The target was a DUF1659 domain-containing protein from Lactobacillaceae, possibly a single domain of it: MQTNWQKTTITFILGTDDQPAKITLQHAIAAPDAKQVAAFGGYLAGLTGLPFRTALVATQNAVA

The starting binder was a nanobody, numbered here sequentially along its chain: QVQLVESGGGLVQPGGSLRLSCAASGFTSSIRIMAWFRQAPGKEREGVSWLAVRRGKTTYVDSVKDRFTISRHNANNTVYLQMNMLKPEDTAIYYCAAFVLLRGSGVRDYILYWGQGTQVTVSS

Predicted complex (target, then binder):
């Protein structure tokens, strides 16, 4: 049985409990490096003025 | 709906310079961030530099800081990466990426578009 990567989505959770925000990146690379994802979360915090909280990585694979 | 074409790669000696170009076409009005990534042989693709299109804010990974400069030509949606003081460890395929904003979302949703890549080789 083979699996084929189709897409990866990264959701960045920013802001505070009172004013949460999220930014979603579709068509991200397969198997993104956790340190790079966190660093980009920090970059997004700088652009938005909202504190970076966490990132969620979702990967979809097709089963042939 | 966005096409990205990189150019300007090549072979250069250590200490040399190259300027990469990324031309964006198609539905470019929704591009919010332009970026350069690279992938060295046997390594994961990693980010190199980002430019926020409207604010002009740039950032770089530490390993290229003060050697690489990302810039943009407003009139033709072209982004450049000026690479100076090149080292053998900069050898990689360099990819342009565009972060395109989707409208109508109560969440900021972006779709990444990727170019085909351009090879940079730094070798004596």
């Amino acid at each position: 049985m083979q699996t084929n990567w189709q897409k990866t989505t990264i959701t960045f959770i920013l802001g505070t409990d009172d004013q949460p925000a999220k930014i979603t990146l579709q068509h991200a690379i397969a198997a993104p490096d956790a340190k790079q994802v966190a660093a980009f979360g920090g970059y997004l915090a700088g652009l938005t003025g909202l504190p970076f909280r966490t990132a969620l990585v979702a990967t979809q694979n097709a089963v042939a | 709906q966005v096409q990205l074409v990189e150019s300007g790669g090549g072979l250069v000696q250590p200490g040399g310079s190259l300027r990469l170009s990324c031309a964006a076409s198609g539905f470019t009005s929704s591009i919010r961030i332009m970026a350069w990534f690279r992938q060295a042989p046997g390594k994961e693709r990693e980010g190199v530099s980002w430019l926020a299109v409207r604010r002009g804010k740039t950032t770089y990974v530490d390993s290229v800081k003060d050697r690489f400069t990302i810039s943009r030509h407003n009139a033709n949606n072209t982004v450049y990466l000026q690479m100076n003081m090149l080292k053998p460890e900069d050898t990689a395929i360099y990819y342009c990426a565009a972060f395109v904003l989707l409208r109508g979302s109560g969440v900021r949703d972006y779709i990444l578009y990727w170019g085909q890549g351009t090879q940079v080789t730094v070798s004596s």

The site had two parts. The binder's CDR3 paired backbone to backbone with a target strand and the loop after it, from Lys22 to Gln26, while CDR2 covered a target helix bearing Phe40, Tyr43 and Leu47. Binder framework residues reached the target's His27, Ile29 and Gln36. All structures and binding outcomes here were computed, not measured.

With Phe99Met + Leu112Lys applied to the binder, predicted binding went down. Phe99 had bridged the target's Leu25 and Phe40, and Leu112 had rested on Leu25 and His27. The mutant could not be placed reliably, but losing a ring or putting a charge beside these hydrophobic residues could each have been costly.

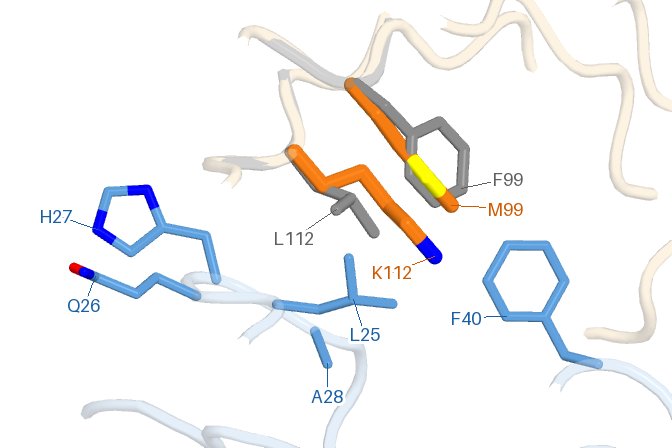
Phe99Met + Leu112Lys near target Leu25, His27 and Phe40, with old side chains gray, new ones orange and target residues blue. The close-ups each come from a single predicted structure, whose polar contacts are dashed; the discussion ignores those that don't recur across predictions.

The Tyr110Phe + Leu112Phe mutant's modelled grip was looser than the starting design's. Tyr110 had lain against the target's Ile23 and Leu25, and phenylalanine kept its ring, dropping only the hydroxyl. Extra bulk at 112 was a plausible culprit, though the pose was too uncertain to tell.

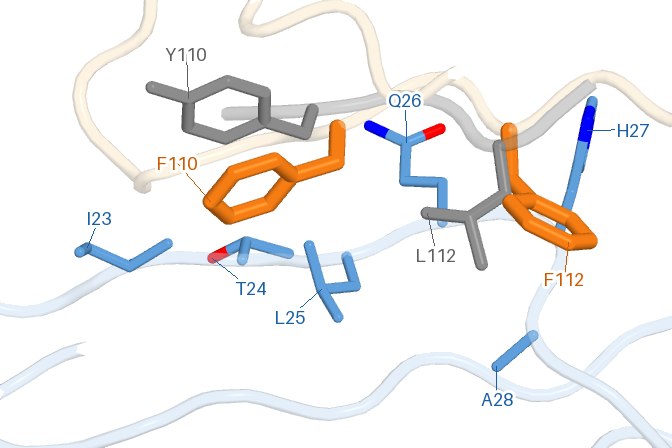
Tyr110Phe + Leu112Phe beside target Ile23 through Ala28.

Relative to the best design so far, Arg55Gln + Ile111Phe weakened the predicted interaction and left no dependable pose. Arg55 had hydrogen-bonded to the backbone of target Leu47, and Ile111 had leaned on Gln26 and His27. Glutamine may have fallen short, or phenylalanine fitted poorly.

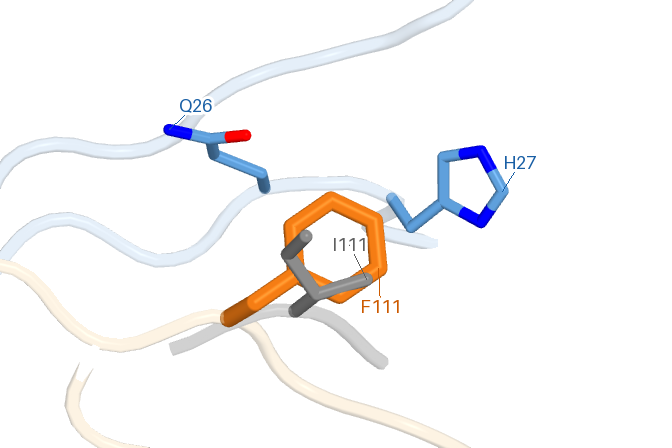
Ile111Phe beside target Gln26 and His27.

When Asp109Met was applied, computed binding fell. Asp109 had hydrogen-bonded to the target's Thr24, a role methionine fills poorly. That bond may have steadied this arrangement, although the mutant gave no trustworthy structure to check.

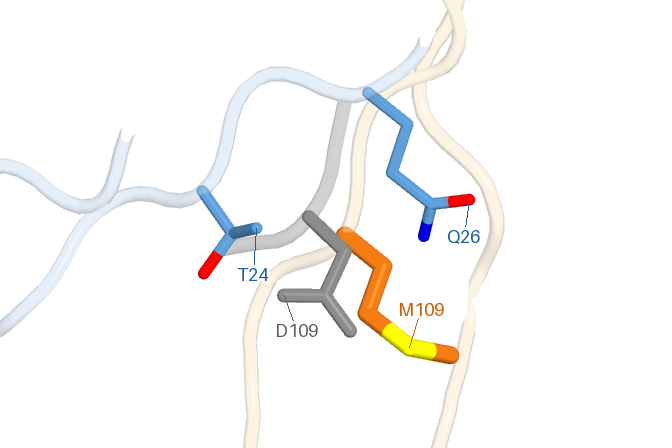
Asp109Met beside target Thr24 and Gln26.

The Arg55Thr + Tyr110Gln mutant was predicted to hold the target less tightly, and its placement was unresolved. Threonine was probably too short to reproduce arginine's bond to target Leu47, while glutamine replaced the aromatic cover over Ile23 and Leu25 with a polar amide.

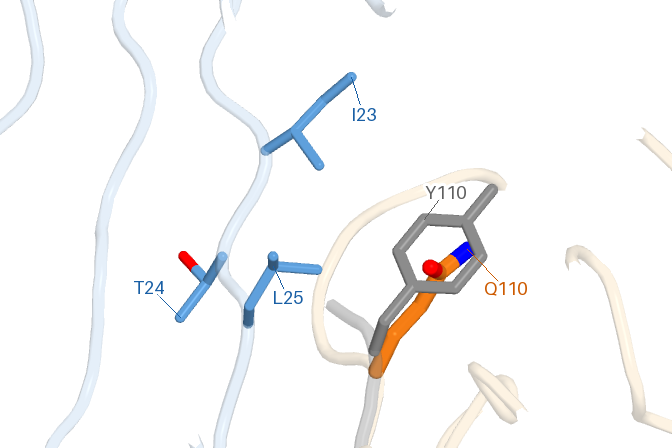
Tyr110Gln beside target Ile23, Thr24 and Leu25.

Against the best design so far, Ile111Thr made the modelled interaction weaker, with no convincing pose. Threonine kept the branching that suits a strand but was smaller and more polar. This suggested that isoleucine's nonpolar surface was useful against the target's Gln26 and His27.

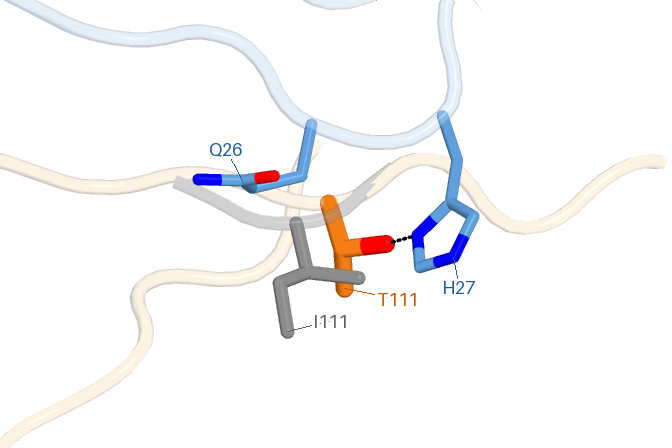
Ile111Thr beside target Gln26 and His27.

Once Leu112His was introduced, expected binding dropped. Besides touching target Leu25 and His27, Leu112 had paired its backbone with Gln26. Histidine could in principle keep that pairing, so the fit of its rigid ring was the likelier problem, though no reliable complex emerged.

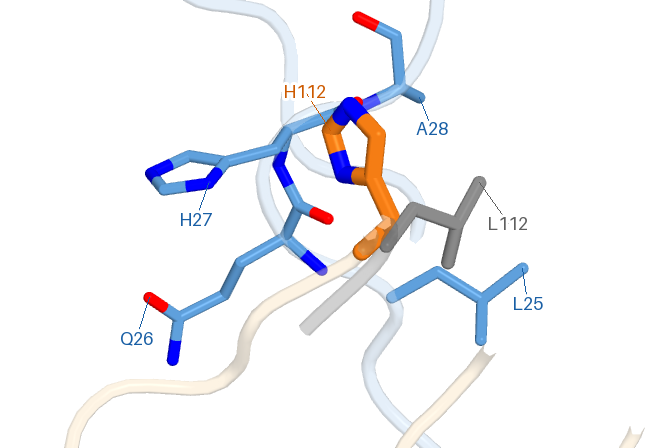
Leu112His beside target Leu25 through Ala28.

The Arg55Leu + Tyr110Val mutant had a looser predicted hold and no settled position. Leucine's side chain could not donate a hydrogen bond to target Leu47, and valine offered Ile23 and Leu25 much less surface than tyrosine. Either loss might have sufficed.

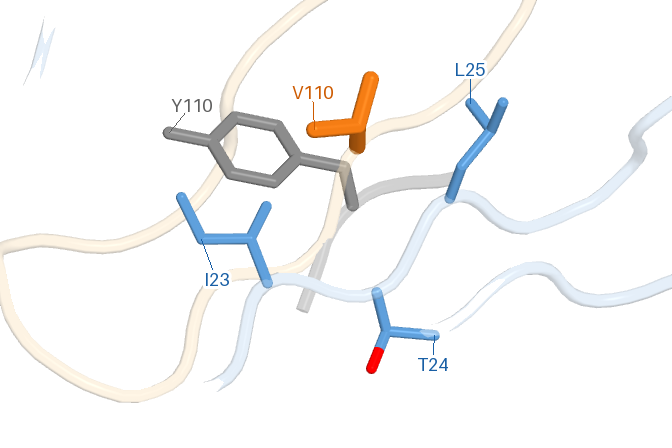
Tyr110Val beside target Ile23, Thr24 and Leu25.

Compared with the best design so far, Arg108Asn weakened the computed interaction. Arg108 had made backbone bonds with the target's Lys22 and Thr24 and packed against Ile23. The mutant's pose was unclear, but short, polar asparagine probably replaced arginine's aliphatic stem poorly.

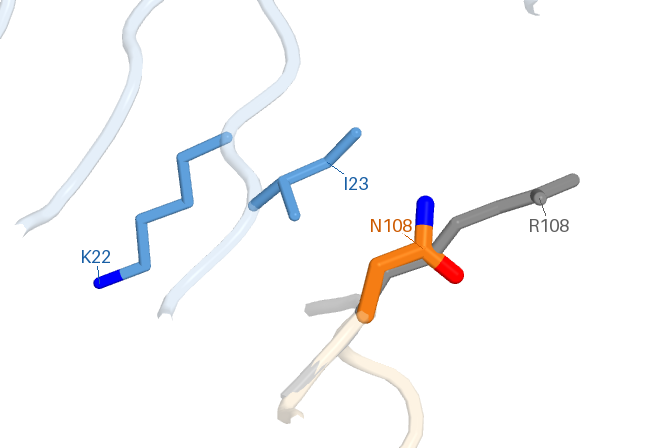
Arg108Asn beside target Lys22 and Ile23.

With Arg55Trp in place, predicted binding declined, and the binder found no well-defined position. Tryptophan can donate a hydrogen bond, but its stiff ring presumably could not reach the backbone of target Leu47 as flexible arginine had.

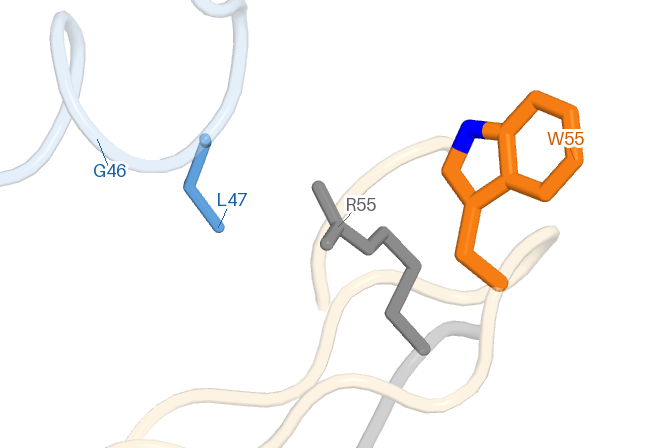
Arg55Trp beside target Gly46 and Leu47.

The Tyr110Phe + Leu112Ser mutant's modelled grip was looser than the starting design's. Serine removed most of the side chain that had met target Leu25 and His27. With no credible pose, and Tyr110Phe never tried alone, the cause stayed open.

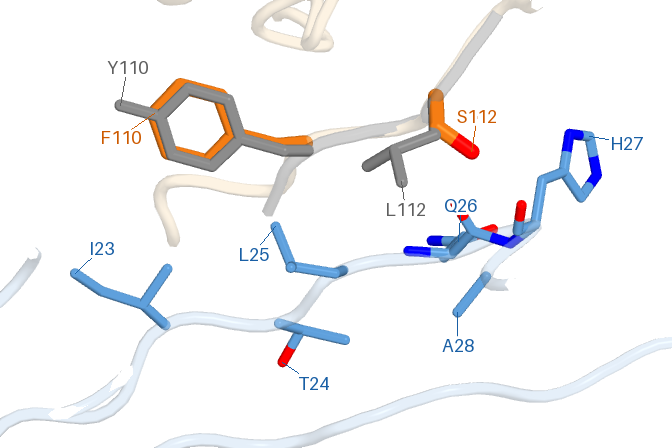
Tyr110Phe + Leu112Ser beside target Ile23 through Ala28.

Relative to the best design so far, Arg108Leu + Leu112Asn strengthened the predicted interaction, and both were carried forward. The pose shifted, with CDR3 sliding about two residues along the target strand, so that binder Tyr110 now paired with Lys22 and Thr24 instead of Thr24 and Gln26. Leu108 packed on target Ala21 and kept a backbone bond to Lys22. Asn112 paired with Thr24, stayed against Leu25 and hydrogen-bonded to Gln26, using its side chain to reach the target backbone as leucine could not.

Elsewhere, binder Phe37 met target Phe40, Trp50 reached Leu47, and Glu44 took over from Arg45 against Ile29. Binder Gly47 lost its bond to Gln36, and Phe99 left Phe40. Neither substitution could be credited separately.

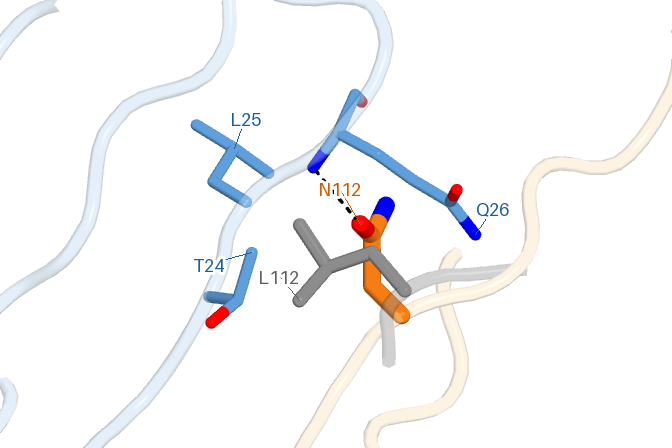
Leu112Asn beside target Thr24, Leu25 and Gln26.

When Tyr110Glu + Ile111Val was applied to this new design, computed binding fell steeply and the pose became uncertain. Glutamate put a charge where tyrosine had covered target Ile23, and valine trimmed the side chain lying on Thr24 and Gln26. The charge seemed the harsher change, but it was not isolated.

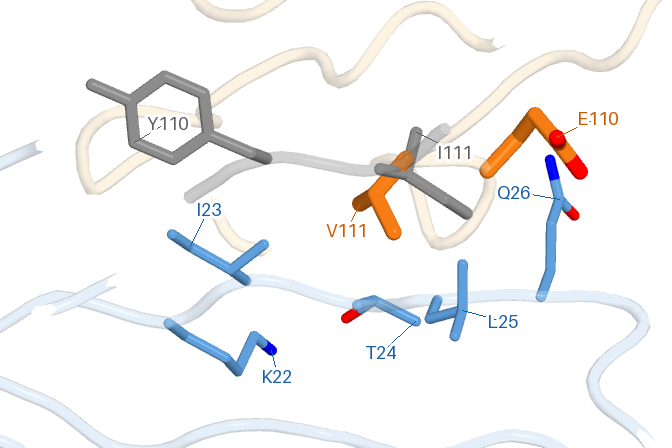
Tyr110Glu + Ile111Val beside target Lys22 through Gln26.

The Asp109Met mutant, made this time in the shifted design, had a far tighter predicted grip and was kept. Asp109 had by then formed a salt bridge with target Lys22, which methionine only grazed, so its own contacts did not explain the gain. Around it, binder Gly106 gained a backbone hydrogen bond to Gln19, Val107 packed on Lys22 and Phe99 regained Phe40, while Lys57 lost contact with Leu47. Perhaps releasing the salt bridge let the loop settle better. The same substitution had hurt when this position faced Thr24, so its effect appeared to depend on the strand's register.

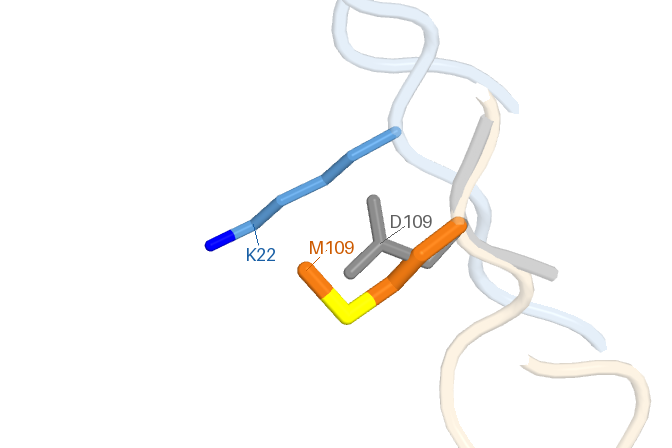
Asp109Met beside target Lys22.

Against the best design so far, Trp50Tyr + Lys57Phe made the modelled interaction stronger, and both were retained. Tyr50 covered the target's Phe40, Tyr43 and Leu47, as tryptophan had. Phe57 gave up lysine's hydrogen bond to the Gly46 backbone but packed on both Gly46 and Leu47, and binder Arg55 picked up a bond to that backbone. A flat ring plausibly suited the helix surface that glycine leaves open, though the two substitutions were only tested together.

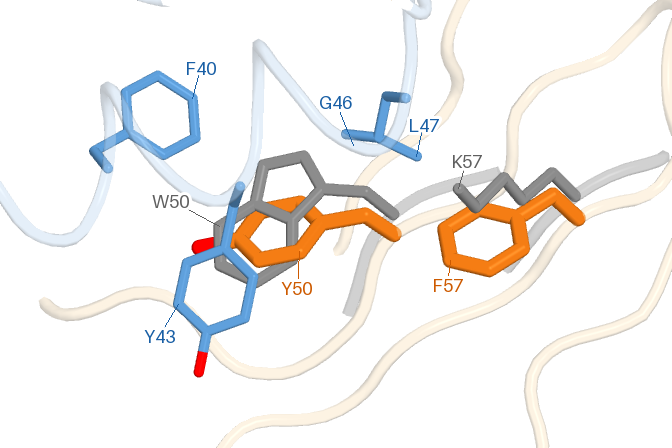
Trp50Tyr + Lys57Phe against target Phe40, Tyr43, Gly46 and Leu47.

With Ala52Leu + Asn112Tyr applied, predicted binding dropped sharply, leaving no reliable pose. Ala52 had sat against target Leu47, where leucine may have been too large. Tyrosine at 112 removed the amide that had bonded to the Gln26 backbone and added bulk beside Leu25.

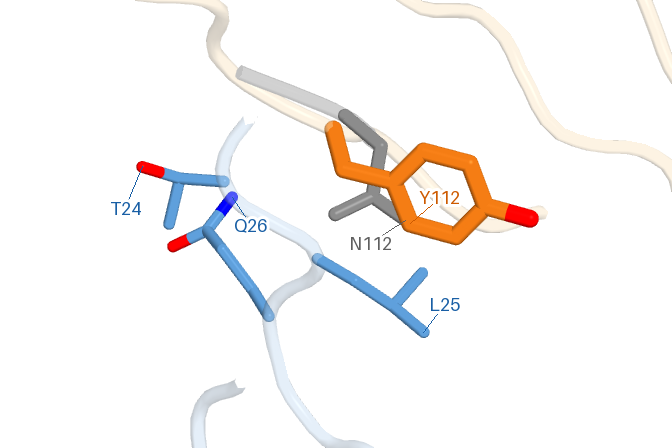
Asn112Tyr beside target Thr24, Leu25 and Gln26.

The best design overall carried Trp50Tyr + Lys57Phe + Arg108Leu + Asp109Met + Leu112Asn. It was predicted to bind far better than the start, with a confidently modelled interface.

Its sequence was: QVQLVESGGGLVQPGGSLRLSCAASGFTSSIRIMAWFRQAPGKEREGVSYLAVRRGFTTYVDSVKDRFTISRHNANNTVYLQMNMLKPEDTAIYYCAAFVLLRGSGVLMYINYWGQGTQVTVSS

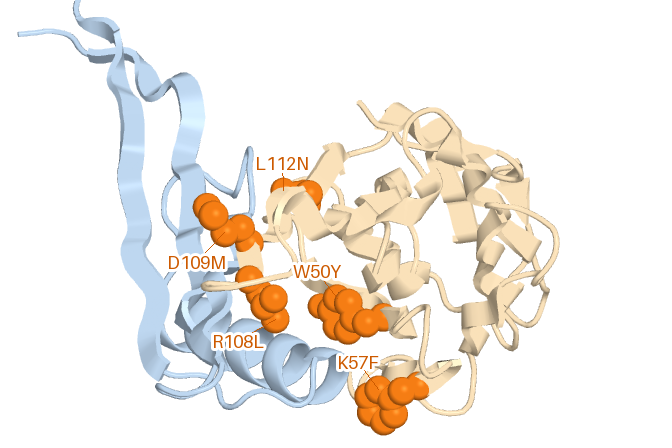
The whole final complex, with the target pale blue, the binder pale orange and side chains that differ from the start as orange spheres.

Along the target's strand and adjoining loop, from Gln19 to Gln26, the predictions favored a CDR3 paired through the backbones of binder positions 108, 110 and 112. The preferred side chains were leucine at 108 against Ala21, tyrosine at 110 over Ile23, isoleucine at 111, and compact asparagine at 112 bonding to the Gln26 backbone. Methionine was favored at 109 only after the register shifted. On the helix, the predictions favored aromatics at binder positions 37, 50, 57 and 99 around the target's Phe40, Tyr43, Gly46 and Leu47, with small alanine at 52 and arginine at 55 reaching the backbone.

They disfavored replacing Arg55, putting asparagine at 108, making 111 small and polar, or placing a ring at 112. Losing the aromatic at 99 or 110 and enlarging 52 also looked unfavorable, although that evidence came only from paired substitutions.